The target is the anti-sigma-B factor antagonist from Cyanophyceae.

Target sequence: MSALKIFNPTGWLGGQEANPPLLQETTAAINQGAKAILIDFTHVTFVDSMGVGILVRILKRAEKDGCHLYLCAMNSSARMIMDMIGVDQVFDIHPDRESVDRAVAERFS

Starting nanobody, numbered sequentially along the chain: QVQLVESGGGLVQAGGSLRLSCAASGFTGPPAAMAWYRQAPGKEREWVAAIRLSGSIIKYADSVKGRFTISRDNAKNTVYLQMNSLKPEDTAVYYCYVPDDGYYWGQGTQVTVSA

This is the structural model for those sequences.
């Protein structure tokens, strides 16, 4: 069960970052054998289309290695951009950490 | 050059079947996810189905569950939508969608279901 790795980005996801820290950190965890990644958006205040692109890159990397990507606690503006771009149903988005913990227990039991 | 090429649309009677295809090319490796959307005249575009690269996650809109099946062939980078028990309400332009490398939509293929 120790295969779930949790990330808590803060502030603005996106912008003009050449080497996004979130992508680097999640990729390292996947390389080390993580079976599940949770990105907790509790402290993320803003997501733009470049930020959604970072999430898609993380998803692609996770899917290649059989790692399941969970997202949780997105605020309403973040959910709106996900829907407008057309990726809302592509990701496994949960209301909170507790919902993810239940899903992980069910998937890896 | 990224391309999404949809095919398989047409006119069919209620209760009939169609199979849509969308071939993806020009992407960096197989797409992380592929999806189908549809838009009926005078309505907002709506999500129909999605499938991830691994195939372990498959999702359907409630309106099509049990009637439609999404699948993909990763060797061909192609997604399929098998549509059974078609209803007049399924009449729409169906769009292939890939979020990788810049959020790409296909040109759409018309599906018309007559009573």
């Amino acid at each position: 069960m120790s295969a779930l790795k949790i990330f808590n980005p803060t502030g603005w996801l996106g912008g003009q970052e050449a080497n996004p820290p979130l992508l680097q950190e999640t990729t390292a965890a996947i390389n080390q054998g993580a079976k599940a990644i949770l990105i907790d958006f509790t402290h993320v205040t803003f997501v733009d289309s470049m930020g959604v692109g970072i999430l898609v890159r993380i998803l692609k990397r996770a899917e290649k290695d059989g790692c399941h990507l969970y997202l949780c606690a997105m605020n309403s503006s973040a959910r709106m951009i996900m829907d407008m771009i057309g990726v809302d149903q592509v990701f496994d988005i949960h209301p909170d950490r507790e919902s993810v913990d239940r899903a992980v227990a069910e998937r890896f039991s | 050059q990224v391309q999404l090429v949809e095919s398989g649309g047409g006119l069919v009677q209620a209760g009939g079947s169609l199979r849509l295809s969308c071939a993806a090319s020009g992407f960096t490796g197989p797409p992380a996810a592929m999806a189908w959307y549809r838009q009926a005249p005078g309505k907002e575009r709506e999500w129909v189905a999605a499938i991830r690269l691994s195939g372990s996650i498959i999702k359907y809109a409630d309106s099509v569950k049990g009637r439609f099946t999404i699948s993909r062939d990763n060797a061909k980078n192609t997604v399929y939508l098998q549509m059974n028990s078609l209803k007049p309400e399924d009449t729409a332009v169906y769009y292939c969608y890939v979020p990788d490398d810049g959020y790409y939509w296909g040109q759409g293929t018309q599906v018309t279901v007559s009573a």

Every structure and outcome here is computed rather than measured, so treat each as a plausible prediction that awaits testing.

## Mutant 1: A32Y+S54R

Problem: Tag A32Y+S54R as better, worse or tied against the starting nanobody, our first working design.

Solution: Far worse, by prediction. In CDR1, the small A32 rests against target L59 and K60, while tyrosine meets K60 and E63. In CDR2, R54 trades serine's hydrogen bonding with target E63 for a bond to that residue's backbone. Binder T28, L53 and P99 also lose contacts, suggesting that the added bulk disturbs the wider fit. Neither substitution is kept.

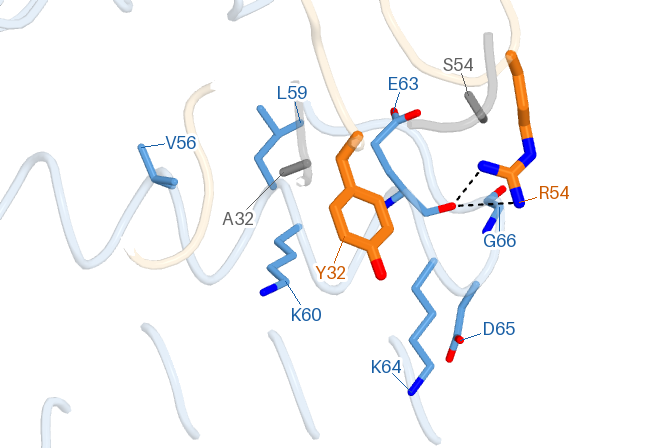
Binder A32Y+S54R near target L59, K60, E63 and G66, with old side chains gray, new ones orange and target residues blue. Throughout, dashed lines are the polar contacts of just the one model drawn; the text goes by what most predictions agree on, which may be fewer bonds.

## Mutant 2: A33H+D100N+Y103T

Problem: Hypothetically, would A33H+D100N+Y103T make this binder worse or better?

Solution: Much worse, the model predicts. In the working design, A33 touches target V90, D100 forms a salt bridge with target K60, and Y103 lies against target V52 and I85. The mutant cannot be placed reliably, so crowding, lost charge and the missing ring all remain possible causes.

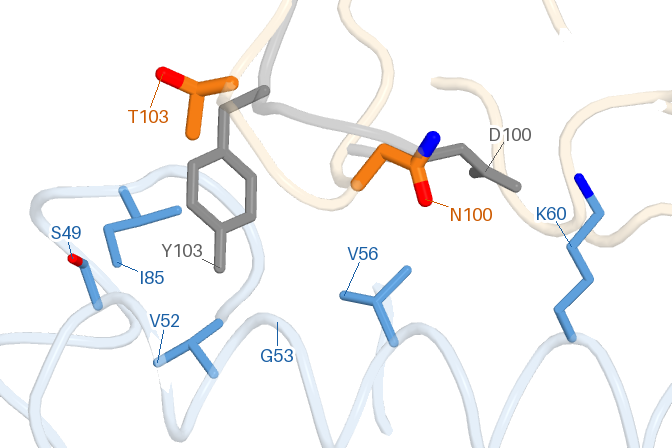
Binder D100N+Y103T overlaid on the earlier pose, near target V52, K60 and I85.

## Mutant 3: R52L+Y103V

Problem: Does R52L+Y103V retain less affinity than the working design?

Solution: Yes, its predicted affinity is far lower. Leucine at CDR2 position 52 still touches target E63 but cannot form arginine's salt bridge. In CDR3, V103 only grazes target I85 and lacks tyrosine's hydrogen bonds to the backbone of target S49 and G53. Either loss could matter.

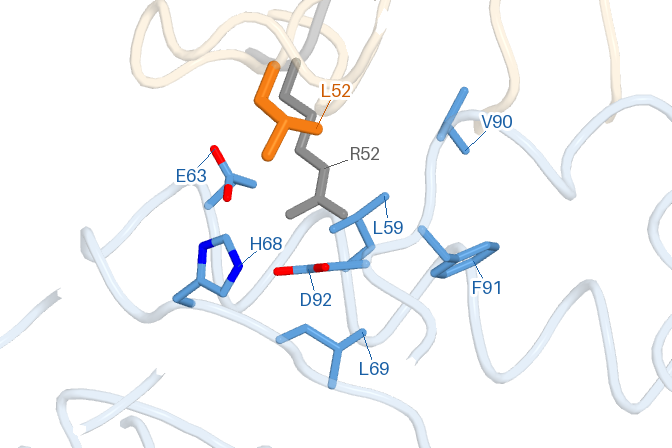
Binder R52L beside target L59, E63 and V90.

## Mutant 4: A32Q+R52W

Problem: Should I prioritize A32Q+R52W when choosing which binders to make?

Solution: No, expected binding falls sharply. Binder A32 and R52 both sit against the target helix carrying L59, and R52 pairs with its E63. Glutamine and the rigid tryptophan ring may be hard to accommodate there, though the mutant yields no dependable pose to confirm this.

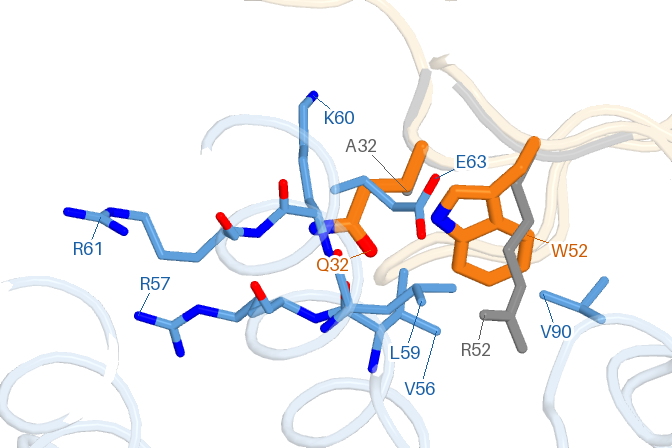
Binder A32Q+R52W overlaid on the earlier pose, near target L59, K60 and E63.

## Mutant 5: P30S+R52N

Problem: Is binding lost with P30S+R52N?

Solution: Yes, predicted binding declines. Binder N52 hydrogen bonds to target E63, but gives up arginine's salt bridge and its reach to target L59 and V90. CDR1 position 30 only brushes target K60 before and after, making position 52 the likelier cause.

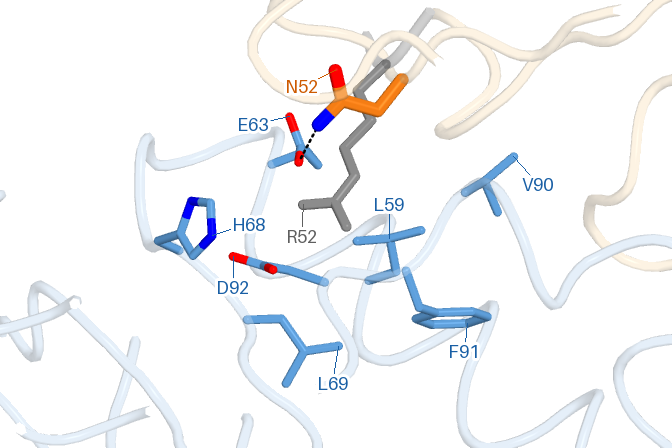
Binder R52N with target L59, E63 and V90.

## Mutant 6: P30L+D100T

Problem: How does P30L+D100T fare against the working design?

Solution: It fares far worse in the model. Neutral T100 in CDR3 loses the salt bridge to target K60, and binder L30 stays as peripheral as the proline. Binder D101 picks up a bridge to that lysine, but apparently this does not compensate.

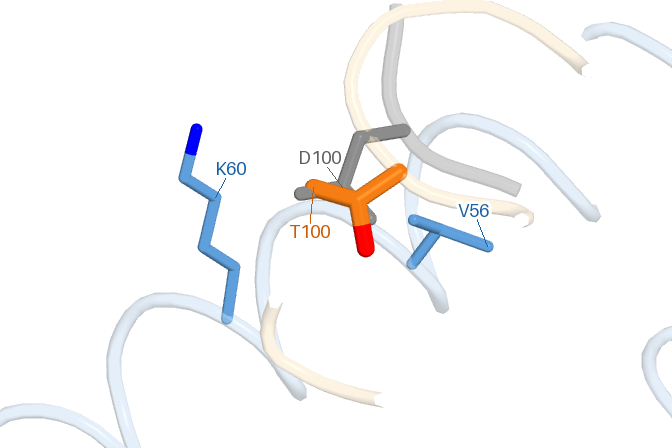
Binder D100T beside target V56 and K60.

## Mutant 7: R52V+I57T+K59L

Problem: Which tag fits R52V+I57T+K59L: better, worse or tie?

Solution: Worse, by a wide predicted margin. In the working design's CDR2, R52 pairs with target E63, I57 leans on target H68, and K59 hydrogen bonds to the backbone of target Q89 and F91. Valine and leucine side chains cannot supply those polar contacts, although the mutant's placement is too uncertain to say more.

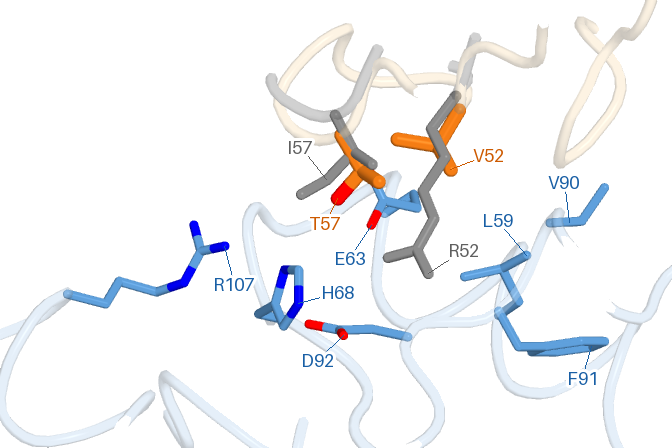
Binder R52V+I57T near target L59, E63 and H68.

## Mutant 8: A50F+Y103M

Problem: Would A50F+Y103M, in principle, make binding worse or better?

Solution: Far worse, as computed. Binder F50 gains packing against target Q89 and V90, where alanine had little reach. However, M103 keeps only target I85 among tyrosine's partners, and binder K59 loses its bond to target F91. The added packing seems too little to offset these losses.

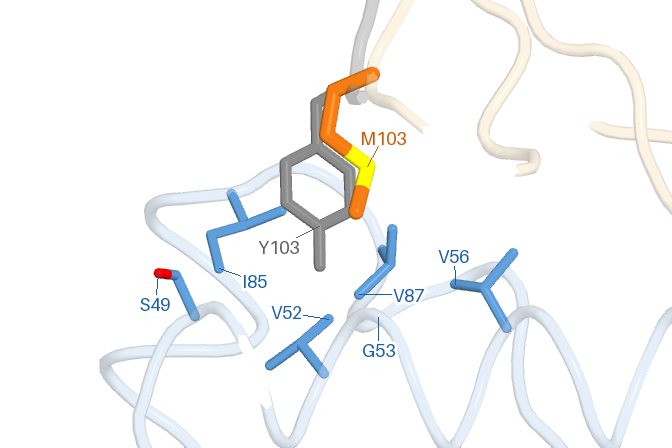
Binder Y103M among target S49, V52, G53 and I85.

## Mutant 9: G29D+Y97L

Problem: Does G29D+Y97L hold less affinity than the working design?

Solution: Yes, it is predicted to hold less. In CDR3, Y97 hydrogen bonds to the backbone of target I85 and covers G86 and V87. Leucine has no hydroxyl and keeps only the G86 contact. In CDR1, D29 hardly reaches target K60, much like the glycine, so suspicion falls mainly on position 97.

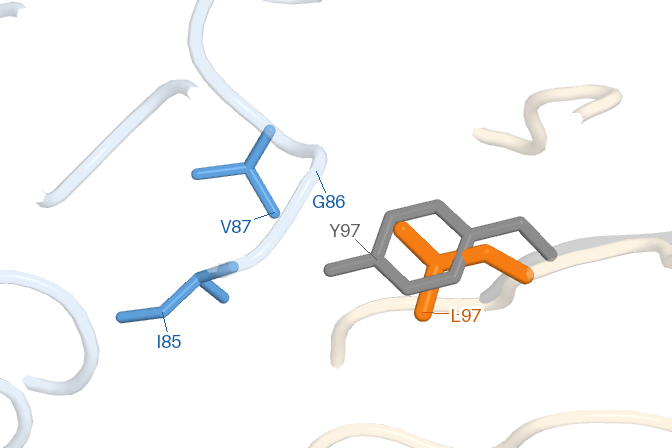
Binder Y97L beside target I85, G86 and V87.

## Mutant 10: S54T+K59D+P99R

Problem: Does S54T+K59D+P99R deserve priority among binders to make?

Solution: No, modelled binding drops steeply. K59D removes a side chain that donates hydrogen bonds to the target backbone at Q89 and F91. P99R puts a charge where proline meets the target's nonpolar V56, and S54T adds a branch beside target E63. Without a trustworthy pose, these explanations remain guesses.

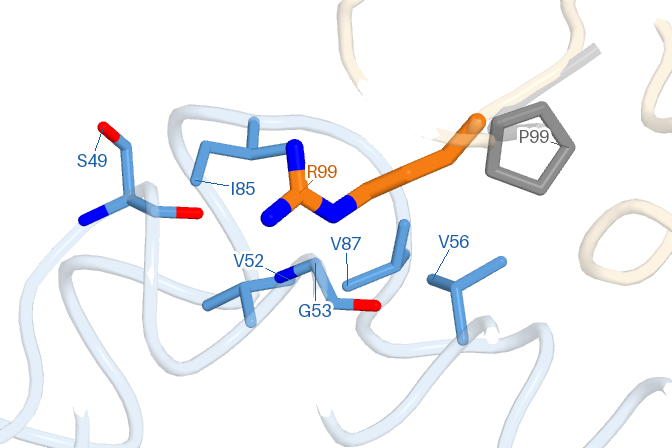
Binder P99R overlaid on the earlier pose, near target V52, V56 and V87.

## Mutant 11: L53Y+S56T

Problem: Does L53Y+S56T cost any binding?

Solution: No, predicted binding improves. In CDR2, L53 touches target E63, and the larger tyrosine extends that contact to K64. Binder position 56 has no consistent partner as serine or threonine. The ring's broader surface may explain the gain, but neither substitution is tested alone. Both enter the working design.

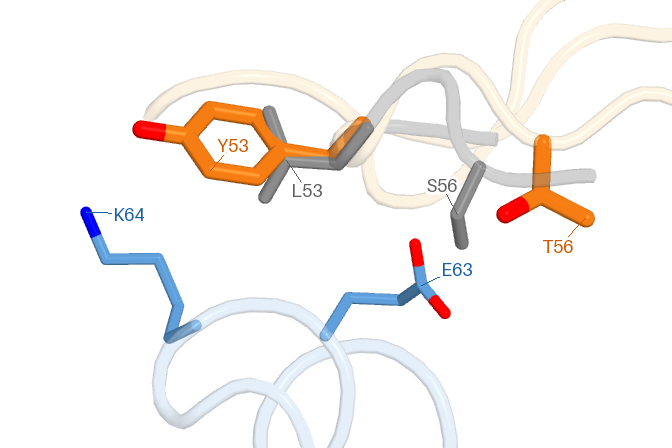
Binder L53Y+S56T with target E63 and K64.

## Mutant 12: Y53K+S54Y

Problem: Briefly, how does Y53K+S54Y compare with the updated working design?

Solution: It is predicted to fare much worse. Binder K53 loses the ring's packing against target E63 and K64, while Y54 loses serine's hydrogen bonds to E63. Both now merely skim that glutamate, suggesting that CDR2 no longer sits snugly on the helix. The pair is dropped.

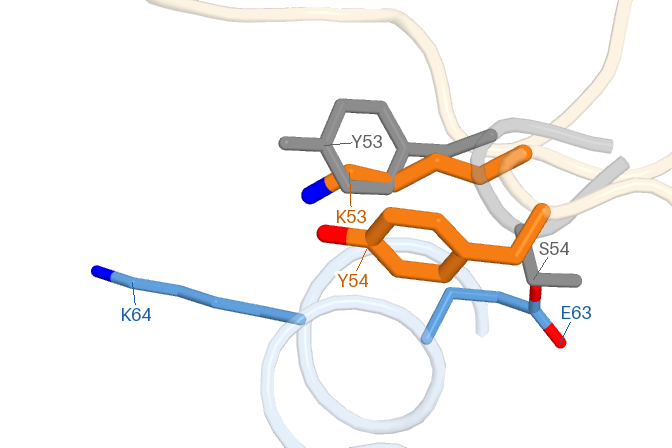
Binder Y53K+S54Y beside target E63 and K64.

## Mutant 13: Y97H+D100E+Y103D

Problem: Label Y97H+D100E+Y103D as better, worse or a tie.

Solution: Far worse, according to the model. Binder Y97 and Y103 cover the largely nonpolar target patch around I85, which probably suits histidine and especially aspartate poorly. E100 preserves the charge that pairs with target K60, on a longer side chain. No reliable pose emerges to separate these effects.

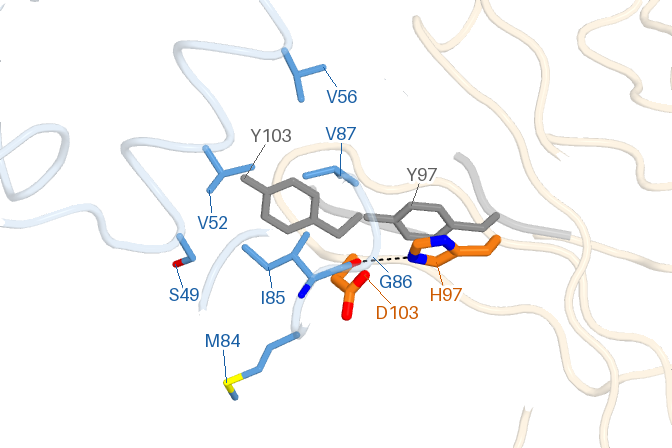
Binder Y97H+Y103D near target V52, I85, G86 and V87.

## Mutant 14: A33I+D100Q+Y103K

Problem: Hypothetically, would A33I+D100Q+Y103K weaken binding or strengthen it?

Solution: It is expected to weaken it greatly. The binder adopts a different pose: position 33 moves from target V90 to M84 and I85, Q100 leaves target K60 for a faint contact with S49, and K103 lands on target W12. Together, the substitutions apparently undermine the original arrangement.

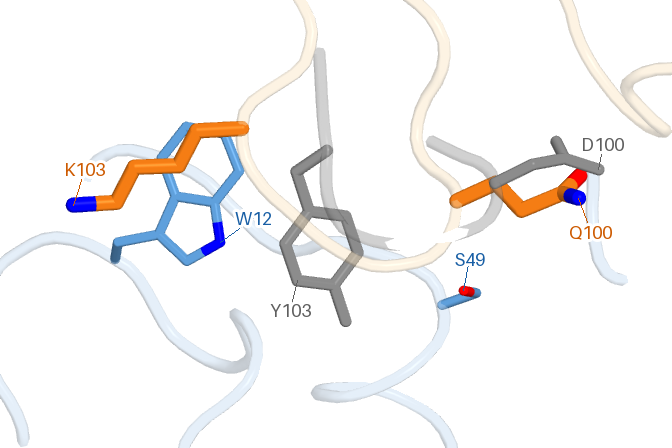
Binder D100Q+Y103K near target W12 and S49, with the old binder overlaid on the new pose.

## Mutant 15: A33G+Y97T

Problem: Does A33G+Y97T retain less affinity than the working design?

Solution: Yes, far less is predicted. Both side chains shrink: binder G33 scarcely reaches target V90, and T97 loses the bond to target I85 while only grazing G86. CDR2 gains contacts with target L69, Q89 and D92, but these seem a poor exchange.

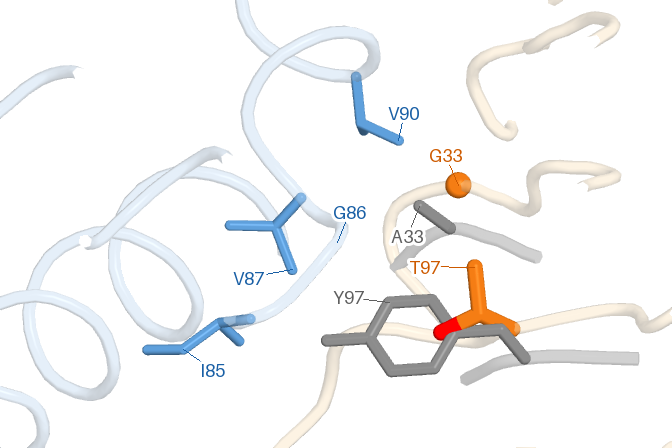
Binder A33G+Y97T with target I85, G86, V87 and V90.

## Mutant 16: I58L+Y97L

Problem: Should I move I58L+Y97L up the queue of binders to make?

Solution: No, move it down, as computed binding falls a long way. Binder L97 again touches target G86 without tyrosine's bond to the I85 backbone. In CDR2, L58 loses isoleucine's contact with target D92, so side-chain shape may matter there too.

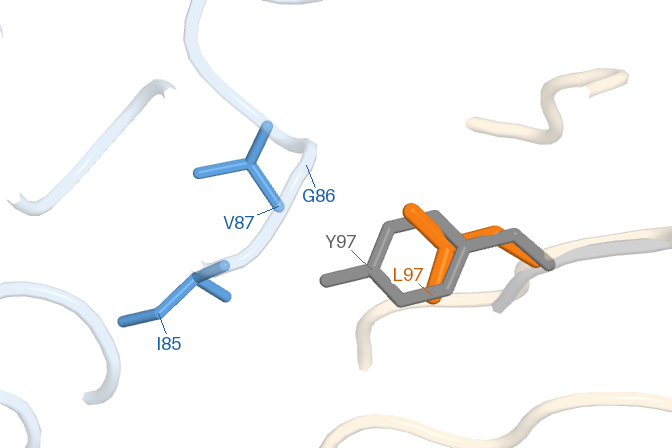
Binder Y97L against target I85, G86 and V87.

## Mutant 17: G29D+S54G+P99I

Problem: Is binding lost with G29D+S54G+P99I?

Solution: No, the model predicts a gain. Binder D29 now forms salt bridges with target K60 and K64. These were absent in mutant 9, so they probably depend on the surrounding residues.

Binder G54 keeps its backbone bond to target E63, and although serine's hydroxyl is gone, binder T56 now bonds to that glutamate. In CDR3, I99 suits the same nonpolar spot as proline, against target V56 and V87. All three substitutions join the working design, their separate contributions unknown.

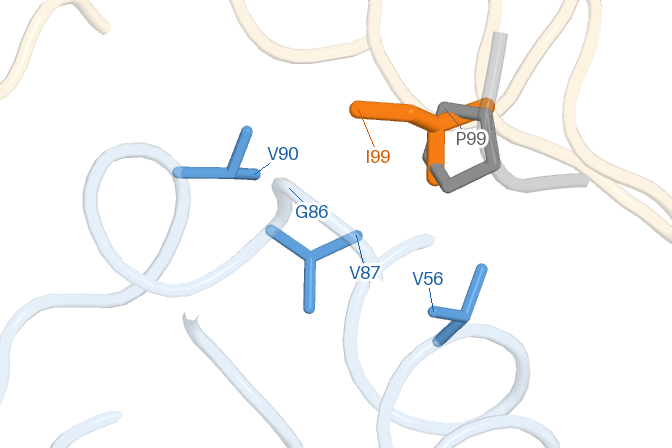
Binder P99I near target V56, V87 and V90.

## Mutant 18: R52T+Y53L

Problem: Could you sum up how R52T+Y53L fares against this working design?

Solution: It fares better, by prediction. Binder T52 gives up arginine's salt bridge and bonds to the target backbone, yet still rests on target L59 and hydrogen bonds to E63. The restored L53 keeps target E63 and K64 but loses K60.

Meanwhile, the backbones of binder G55 and T56 gain bonds to target E63. A compact threonine may let this remodelled loop settle around the glutamate. Earlier replacements of R52 came with different neighbors and partner substitutions, so they never proved arginine essential. Both changes are carried forward.

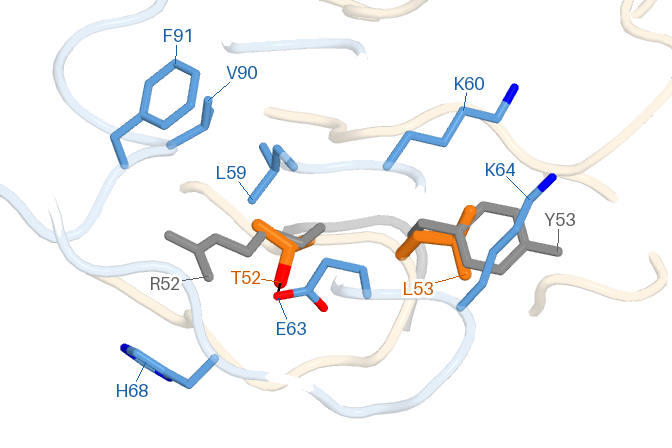
Binder R52T+Y53L beside target L59, K60, E63 and K64.

## Mutant 19: T52N+T56S+Y103F

Problem: Tag T52N+T56S+Y103F as better, worse or tied.

Solution: Worse, in the prediction. Binder N52 loses the contact with target L59 and the bond to E63. T56 has come to engage target E63, G66, H68 and R107, whereas serine, lacking its methyl group, bonds only to E63. Binder F103 preserves tyrosine's packing on target I85 and V87, which points to CDR2 as the likelier cause. The working design stands.

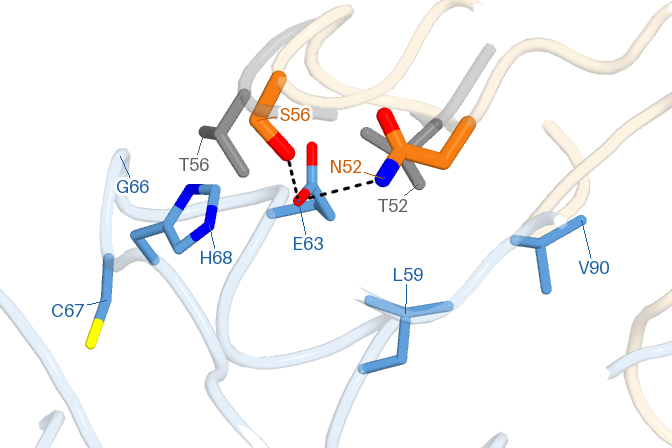
Binder T52N+T56S near target L59, E63, G66 and H68.

## What this target wants

The best design is mutant 18, which carries G29D+R52T+S54G+S56T+P99I relative to the start and is predicted to bind far better, with a confidently modelled interface.

Final sequence: QVQLVESGGGLVQAGGSLRLSCAASGFTDPPAAMAWYRQAPGKEREWVAAITLGGTIIKYADSVKGRFTISRDNAKNTVYLQMNSLKPEDTAVYYCYVIDDGYYWGQGTQVTVSA

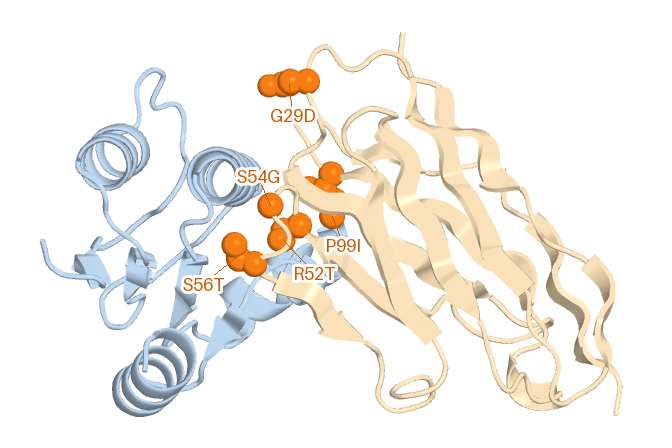
The final complex, with the target pale blue, the binder pale orange and side chains that differ from the start as orange spheres.

Along the target helix from L59 to K64, the predictions favor acidic side chains at binder positions 29 and 100, facing the lysines. They also favor a compact CDR2, where T52, G54, G55 and T56 hydrogen bond to target E63 and L53 rests alongside.

On the target surface formed by V56 and I85 through V90, they favor a hydrophobic residue at binder position 99, an aromatic ring at 103, and tyrosine at 97, whose hydroxyl can reach the target backbone. Binder I57 and K59, with framework Y37 and W47, extend the interface across target H68, G86, Q89 and F91.

The predictions argue against bulk at binder positions 32, 33 and 54, asparagine at 52, neutralizing D100, replacing K59 or Y97, and removing the ring at 103. Every mutant combines substitutions, so these preferences are inferences, and positions 29 and 52 suggest how much they can depend on their neighbors.